Designing a minibinder for a DUF2541 family protein

The target is a DUF2541 family protein from Xanthomonadales.

Target sequence: MNLKLSSLLATAVFAGALMVPSTSHADAERLLGSTRLAKVENDTDVIRFGKCRRGINAVQLRIERGQVEVEKLWVRYARGGVEYLPVADHIREGSHSRWIDLRGGERCVKAIGIIGDTELSLDQARVEVWGR

Starting binder sequence: PSAAAIAEAMARFDRVFRRYDRLNGGADDDDDYDDDDDDAYTGGGSPEARELIRQMNRAIFEIIRLLDQ

Modelled complex:
């Protein structure tokens, strides 16, 4: 008469659902690519992928060497389309930008452009682009 | 008005990007969506590549300008 005990156990787990926001796992971070930034002019460096990168919800710049004042990013998706991302950040060696959300959703990232100024960098800046 | 101008600037960006990608030995633009591990291509050293980057920049700045209206 009480074979509904399974519902009680499930209810307890369901009641624990109030913890869902605090128990979520962050998306895995992965390196999308890296490049050395041009020191002299243009202020734009492009990282292209031979095969596009899927499943990217946000990007972050990490500076391994040098430094950069990032003004803007753009993301080009496979099969066309570009998204402009406003970024105004000065990133020093060993530091990183915040995570910048992409609006491309399930679209595959084919290239990323970094519009920035490395005039203050003594060494040629090297940037990594990370995705999650 | 602005939507048509944005679409035109985006189309110009796309045409220039495809040319830039081919110049630098790019793979098919609309090919697989598989991850390449550490392989990412950086270009822009040749005069031709830099000119294409300038053209892409102009298209991006036009898009930004139109979006700010």
């Amino acid at each position: 008469m009480n074979l509904k005990l399974s519902s009680l156990l499930a209810t307890a787990v369901f009641a624990g659902a109030l913890m869902v926001p605090s128990t979520s796992h962050a998306d895995a971070e992965r390196l999308l690519g890296s490049t050395r930034l041009a020191k002299v002019e243009n202020d734009t460096d492009v990282i292209r992928f031979g095969k596009c990168r899927r499943g990217i919800n946000a990007v972050q710049l990490r500076i391994e060497r040098g430094q950069v004042e990032v003004e803007k990013l753009w993301v080009r998706y496979a099969r066309g389309g570009v998204e402009y991302l406003p970024v105004a950040d000065h990133i020093r060696e060993g530091s990183h930008s915040r995570w910048i959300d992409l609006r491309g959703g399930e679209r595959c990232v084919k290239a990323i452009g970094i519009i920035g100024d490395t005039e203050l960098s003594l060494d040629q800046a090297r940037v990594e682009v990370w995705g999650r | 008005p602005s939507a048509a101008a944005i679409a035109e600037a985006m189309a110009r960006f796309d045409r220039v990007f495809r040319r830039y990608d081919r110049l630098n030995g790019g793979a098919d633009d609309d090919d697989d969506y598989d991850d390449d591990d550490d392989d990412a291509y950086t270009g822009g050293g040749s005069p031709e590549a830099r000119e294409l980057i300038r053209q892409m920049n102009r298209a991006i700045f036009e898009i930004i300008r139109l979006l700010d209206q």

All structures and shifts in binding described here come from computation, not from experiment.

Is binding predicted to be tighter, looser or the same with D14E and D36E?

Result: Looser, so the starting design remains the parent sequence. In the binder's first helix, E14 keeps the salt bridge to target R76, while E36 in the loop reaches target R30. Both changes lengthen a side chain without altering its charge. Binder N24 loses its backbone hydrogen bond to target R48, but other contacts form, leaving the cause unclear.

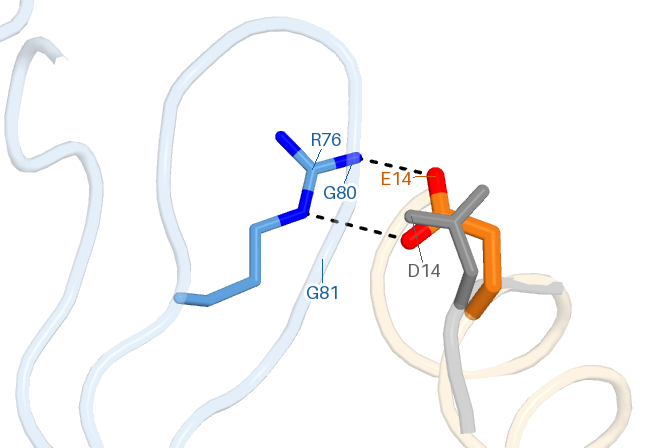
D14E near target R76, G80 and G81, with the old side chain gray, the new one orange and target residues blue. The close-ups each come from a single predicted structure, whose polar contacts are dashed; the text goes by what most predictions agree on, which may be fewer bonds.

Should the binder with D39G and G44S be weaker or stronger?

Result: Stronger, by prediction, and this variant becomes the parent sequence. Loop residue D39 has a backbone hydrogen bond to target R53, whereas G39 pairs backbone to backbone with target G50. Glycine's flexibility may help the loop settle there. Binder position 44 makes no lasting contact either way, though it could influence the loop's shape.

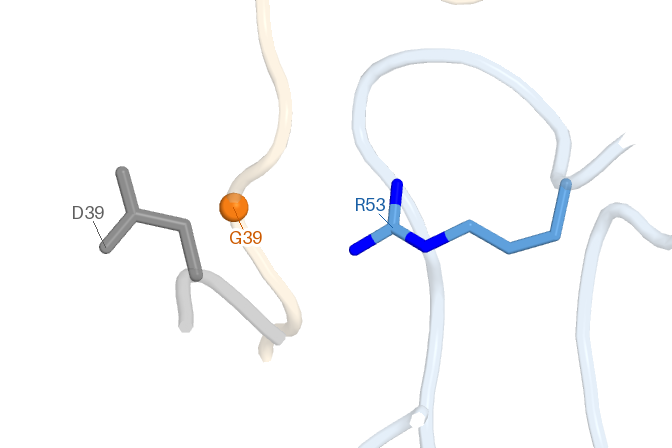
D39G beside target R53.

What is the likely effect of G43D, N57T and I63L?

Result: Likely a gain in binding, and all three are carried forward. In the second helix, T57 preserves the hydrogen bond to target T44, and position 63 still only grazes target V82. The binder's new D43 has no steady partner. The benefit may be indirect, as loop residues D30 and D32 pick up contacts with target G80 and C52, respectively.

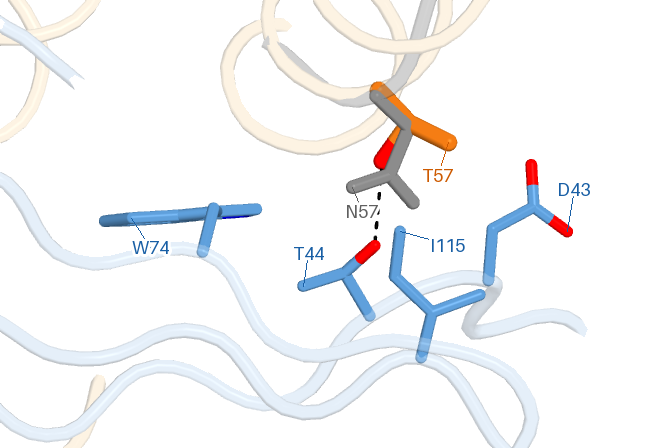
N57T with target D43, T44, W74 and I115.

Would you expect F17Q, D32W and D68Y to destabilise the complex?

Result: Yes, it is likely much less stable, and the binder cannot be placed reliably. In the parent sequence, F17 on the first helix lies against target R76, K110 and A111, loop residue D32 pairs with target R54, and D68 on the second helix hydrogen-bonds to target Y84. Losing the ring or either acid could be responsible.

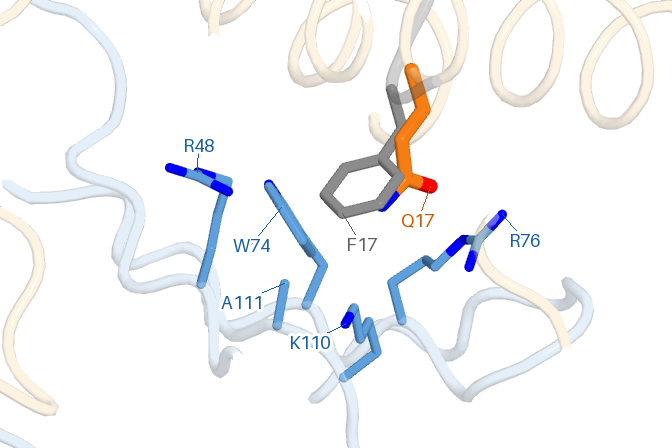
F17Q, overlaid on the parent's pose, with target R48, W74, R76, K110 and A111.

Which is predicted to bind more tightly, the parent sequence or a variant with Y20Q, M56Y and I64W?

Result: The parent sequence, by far. Its helices rest Y20 on target V46 and R48, M56 on target W74, and I64 on target K72 and Y84. Removing a ring from one helix while adding bulk to the other may spoil this fit, but the variant's position is too uncertain to tell.

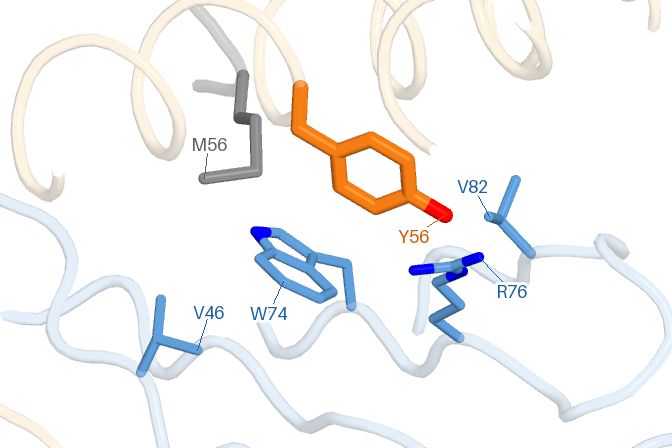
M56Y with target V46, W74, R76 and V82.

Do D21V, A27D and F61Y improve binding?

Result: No, the prediction is roughly neutral, and the parent sequence stays. V21 on the first helix still leans on target R48 but cannot form a salt bridge. D27 in the loop brushes target K110, and Y61 on the second helix keeps target K72 while letting go of I115. Neither lost interaction appears essential here.

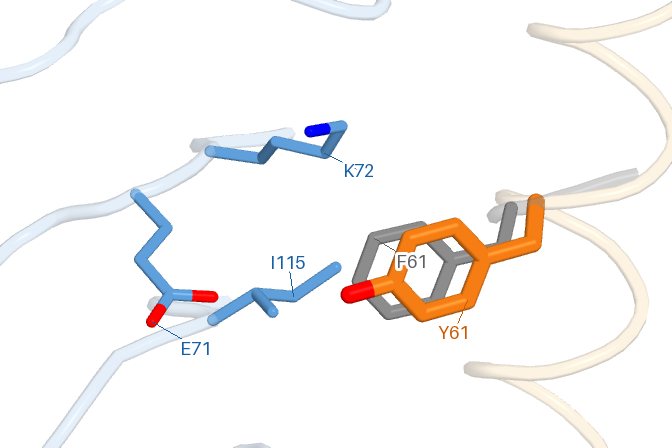
F61Y with target E71, K72 and I115.

Tighter, looser or the same: what is your verdict on D14E, Y33E and I64L?

Result: Much looser, as computed. E14 retains the bridge to target R76, L64 still sits against target K72 and Y84, and loop residue E33 gains a bridge to target R54. These contacts do not explain so large a drop, although binder D30 does lose its hold on target R79 and G80.

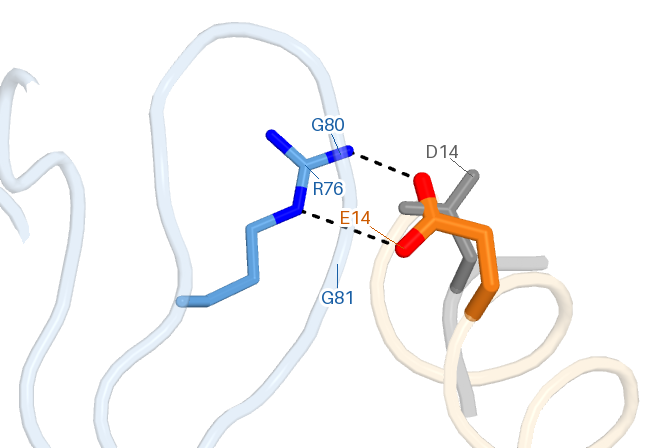
D14E with target R76, G80 and G81.

Is the binder weaker or stronger with D14F, D38Q and D68P?

Result: Far weaker in the prediction. F14 trades the salt bridge for packing against target R76, G80, G81 and V82. Loop residue Q38 loses the backbone hydrogen bond to target R53, and P68 loses the bond to target Y84. Added packing apparently cannot repay these polar losses, and proline may also disturb the end of the second helix.

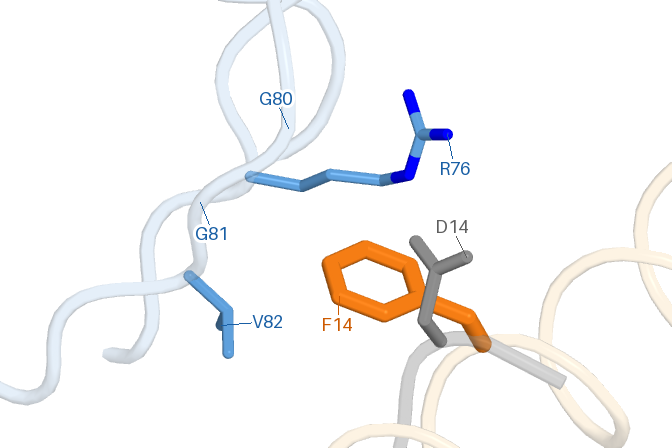
D14F with target R76, G80, G81 and V82.

What are D21E, G39Q and T57D likely to do?

Result: They likely cost binding. E21 still touches target R48 but moves its salt bridge to target K110. Q39 and D57 keep their respective hydrogen bonds to target G50 and T44. Binder D30, however, parts from target R76 and R79, so a shift in the loop is one possible cause.

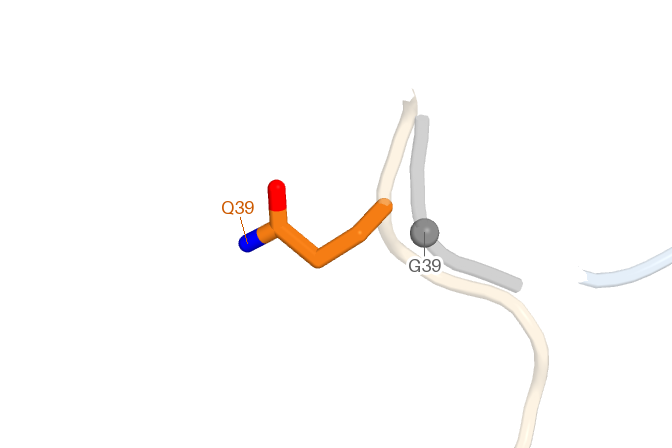
G39Q, with no target residue near enough to be drawn.

Would you expect a less stable complex with D30S, D38E and L67R?

Result: No, stability likely stays about the same, and the changes are not kept. S30 gives up the bridge to target R76 and hydrogen bonds to target R79 and G80, while E38 only skims target K51 and R53. R67 on the second helix still meets target Y84. Neighbours may compensate, since binder D29 and D31 now rest against target R79.

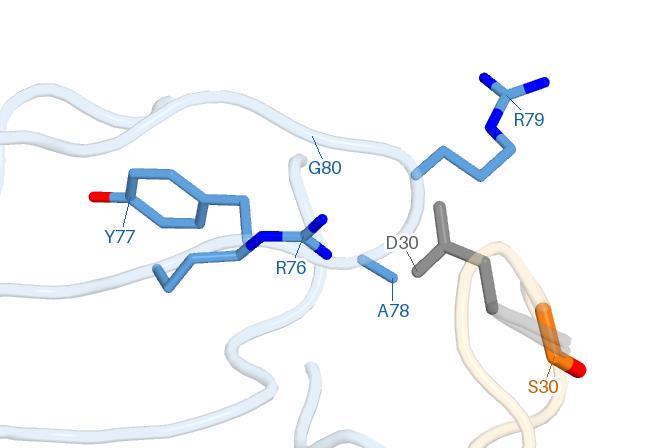
D30S with target R76, Y77, A78, R79 and G80.

Compare a T42N and F61Y variant with the parent sequence: which should bind more tightly?

Result: Neither; they are predicted to be equivalent, so the parent stands. Loop residue N42 stays against target T35, and its amide suits new hydrogen bonds to target D45 and the R36 backbone. Y61 packs much as phenylalanine does. Binder D43 gains a bridge to target R48, but contacts lost by binder D30 may offset the gains.

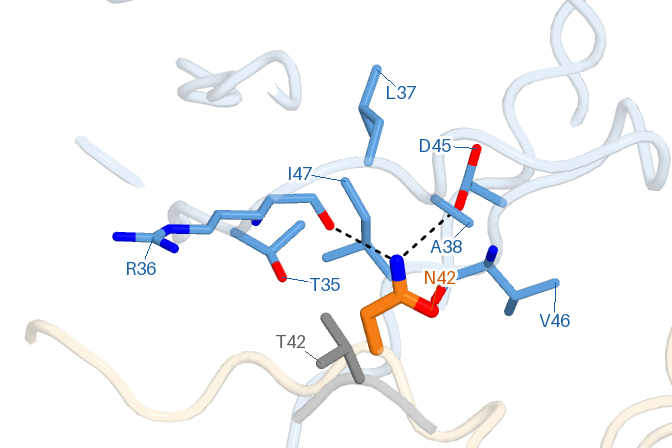
T42N with target T35, R36, D45 and their neighbours.

Does combining F17L with A40F improve binding?

Result: No, predicted binding is much worse, with no dependable arrangement of the complex. Leucine removes the flat ring that covers target R76, K110 and A111. In the loop, the small A40 nestles against target F49, where phenylalanine may not fit. Either change, or both, could account for the loss.

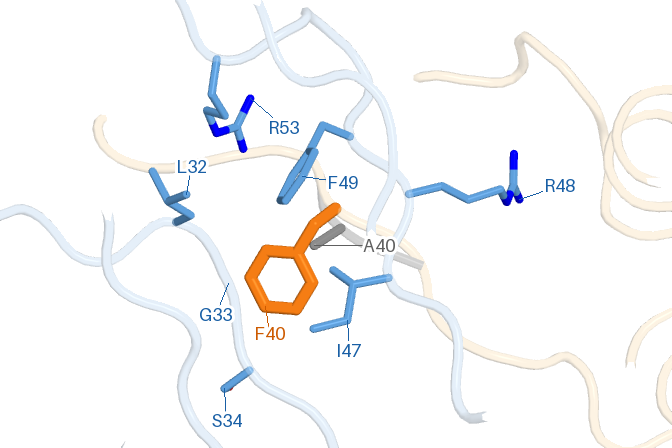
A40F with target G33, F49, R53 and nearby residues.

Do Y33E, F61M and L67V leave binding tighter, looser or the same?

Result: About the same, as modelled, and none is adopted. E33 remains at the fringe, near target K51 and C52. M61 gives up packing on target K72 and scarcely reaches I115, while V67 stays on target Y84, joined by binder L63. A ring at binder position 61 therefore seems dispensable in this setting.

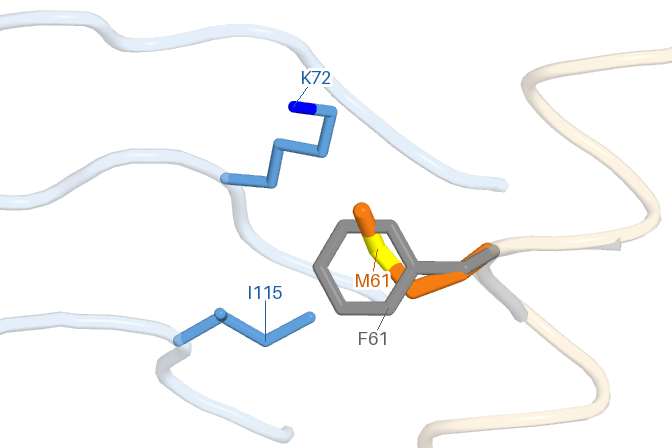
F61M with target K72 and I115.

Weaker or stronger: the binder with R18L and Y20Q?

Result: Much weaker by prediction, with its placement in doubt. Replacing R18 on the first helix removes a positive charge close to target R76, which should ease repulsion. Glutamine at position 20, though, lacks the broad ring that lies on target V46 and R48. That makes Y20Q the more plausible cause, although it is not tested alone.

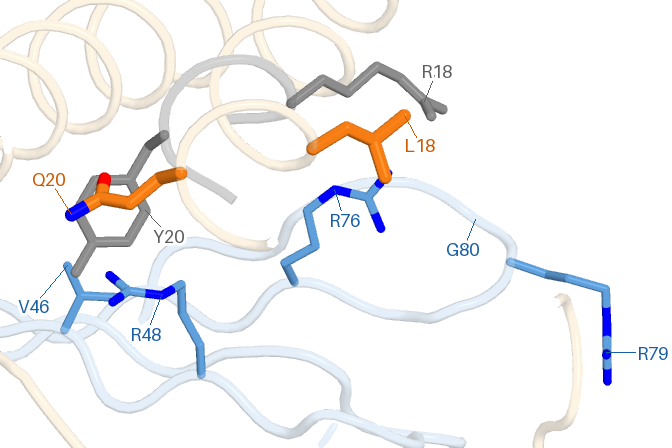
Y20Q and R18L with target V46, R48, R76, R79 and G80.

What is the likely effect of D21V, T42N and F61Y together?

Result: Likely a gain in binding, making this the parent sequence. V21 rests on target R48, which now forms a salt bridge with binder D43. N42 hydrogen-bonds to target D45 and the R36 backbone, and Y61 lies against target K72. Only D21V separates this variant from the neutral T42N and F61Y pair, so valine appears to help in this context, though it brings no net gain alongside A27D and F61Y. Perhaps once binder D43 supplies the charge partner, a nonpolar neighbour better suits the arginine's hydrocarbon stem.

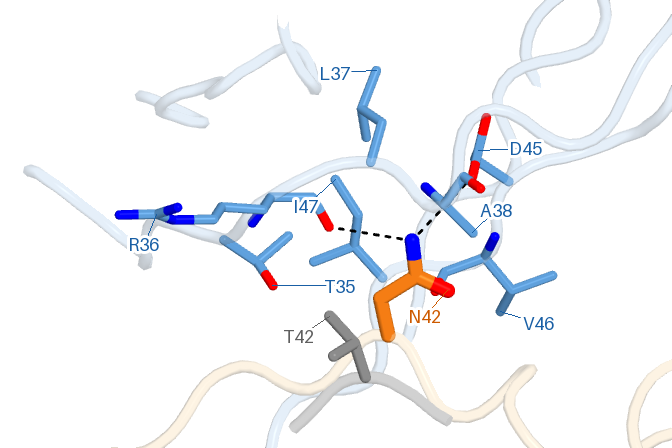
T42N with target T35, R36, D45 and surrounding residues.

Would you expect Y20Q and I60E to destabilise the complex?

Result: Yes, likely severely, and no trustworthy bound structure emerges. In the parent sequence, Y20 covers target V46, and I60 on the second helix sits against target W74 and V82. Both changes put strongly polar groups on hydrophobic surface, and burying glutamate's charge may be especially costly.

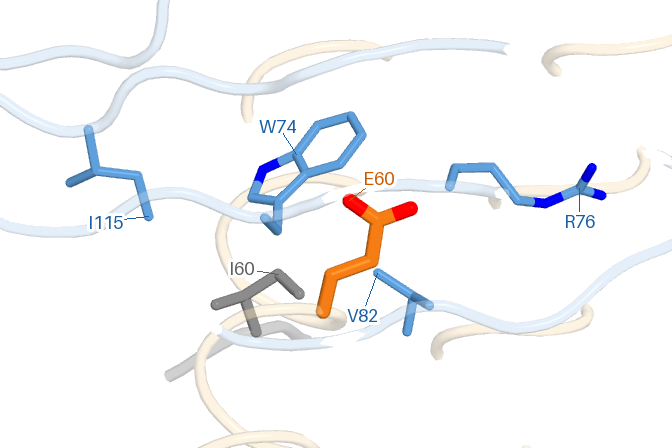
I60E, overlaid on the parent's pose, with target W74, R76, V82 and I115.

The best design carries D21V, D39G, T42N, G43D, G44S, N57T, F61Y and I63L. It is predicted to bind far better than the starting binder, and its interface is modelled with confidence.

Final sequence: PSAAAIAEAMARFDRVFRRYVRLNGGADDDDDYDDDDDGAYNDSGSPEARELIRQMTRAIYELIRLLDQ

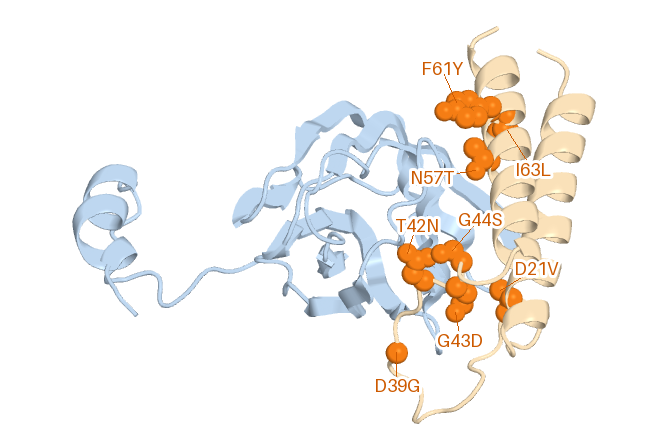
The final complex, with the target pale blue, the binder pale orange and side chains that differ from the start as orange spheres.

The predictions favor a binder whose helices lay aromatic and nonpolar side chains across the target's strands. On the first helix, F13 and F17 cover target W74 and R76, Y20 covers target V46, and V21 meets target R48, while the short acid D14 pairs with target R76. On the second, I53, M56, I60 and I64 spread over target V46, W74, V82 and Y84, and the small polar T57 hydrogen-bonds to target T44. Binder positions 61 and 67 seem more tolerant.

In the binder's loop, the predictions favor backbone pairing by D37, G39 and Y41 with target K51, G50 and R48, respectively. They also favor a combination of small residues at binder positions 39 and 40, an amide at 42 for target R36 and D45, and an acid at 43 for target R48.

They argue against removing the binder's rings at 17 and 20, replacing D14 or D68, charging position 60, or adding bulk at 40, 56 and 64, although each warning rests on changes made in combination. An extra salt bridge is no guarantee of better predicted binding, particularly when existing contacts are lost along the way.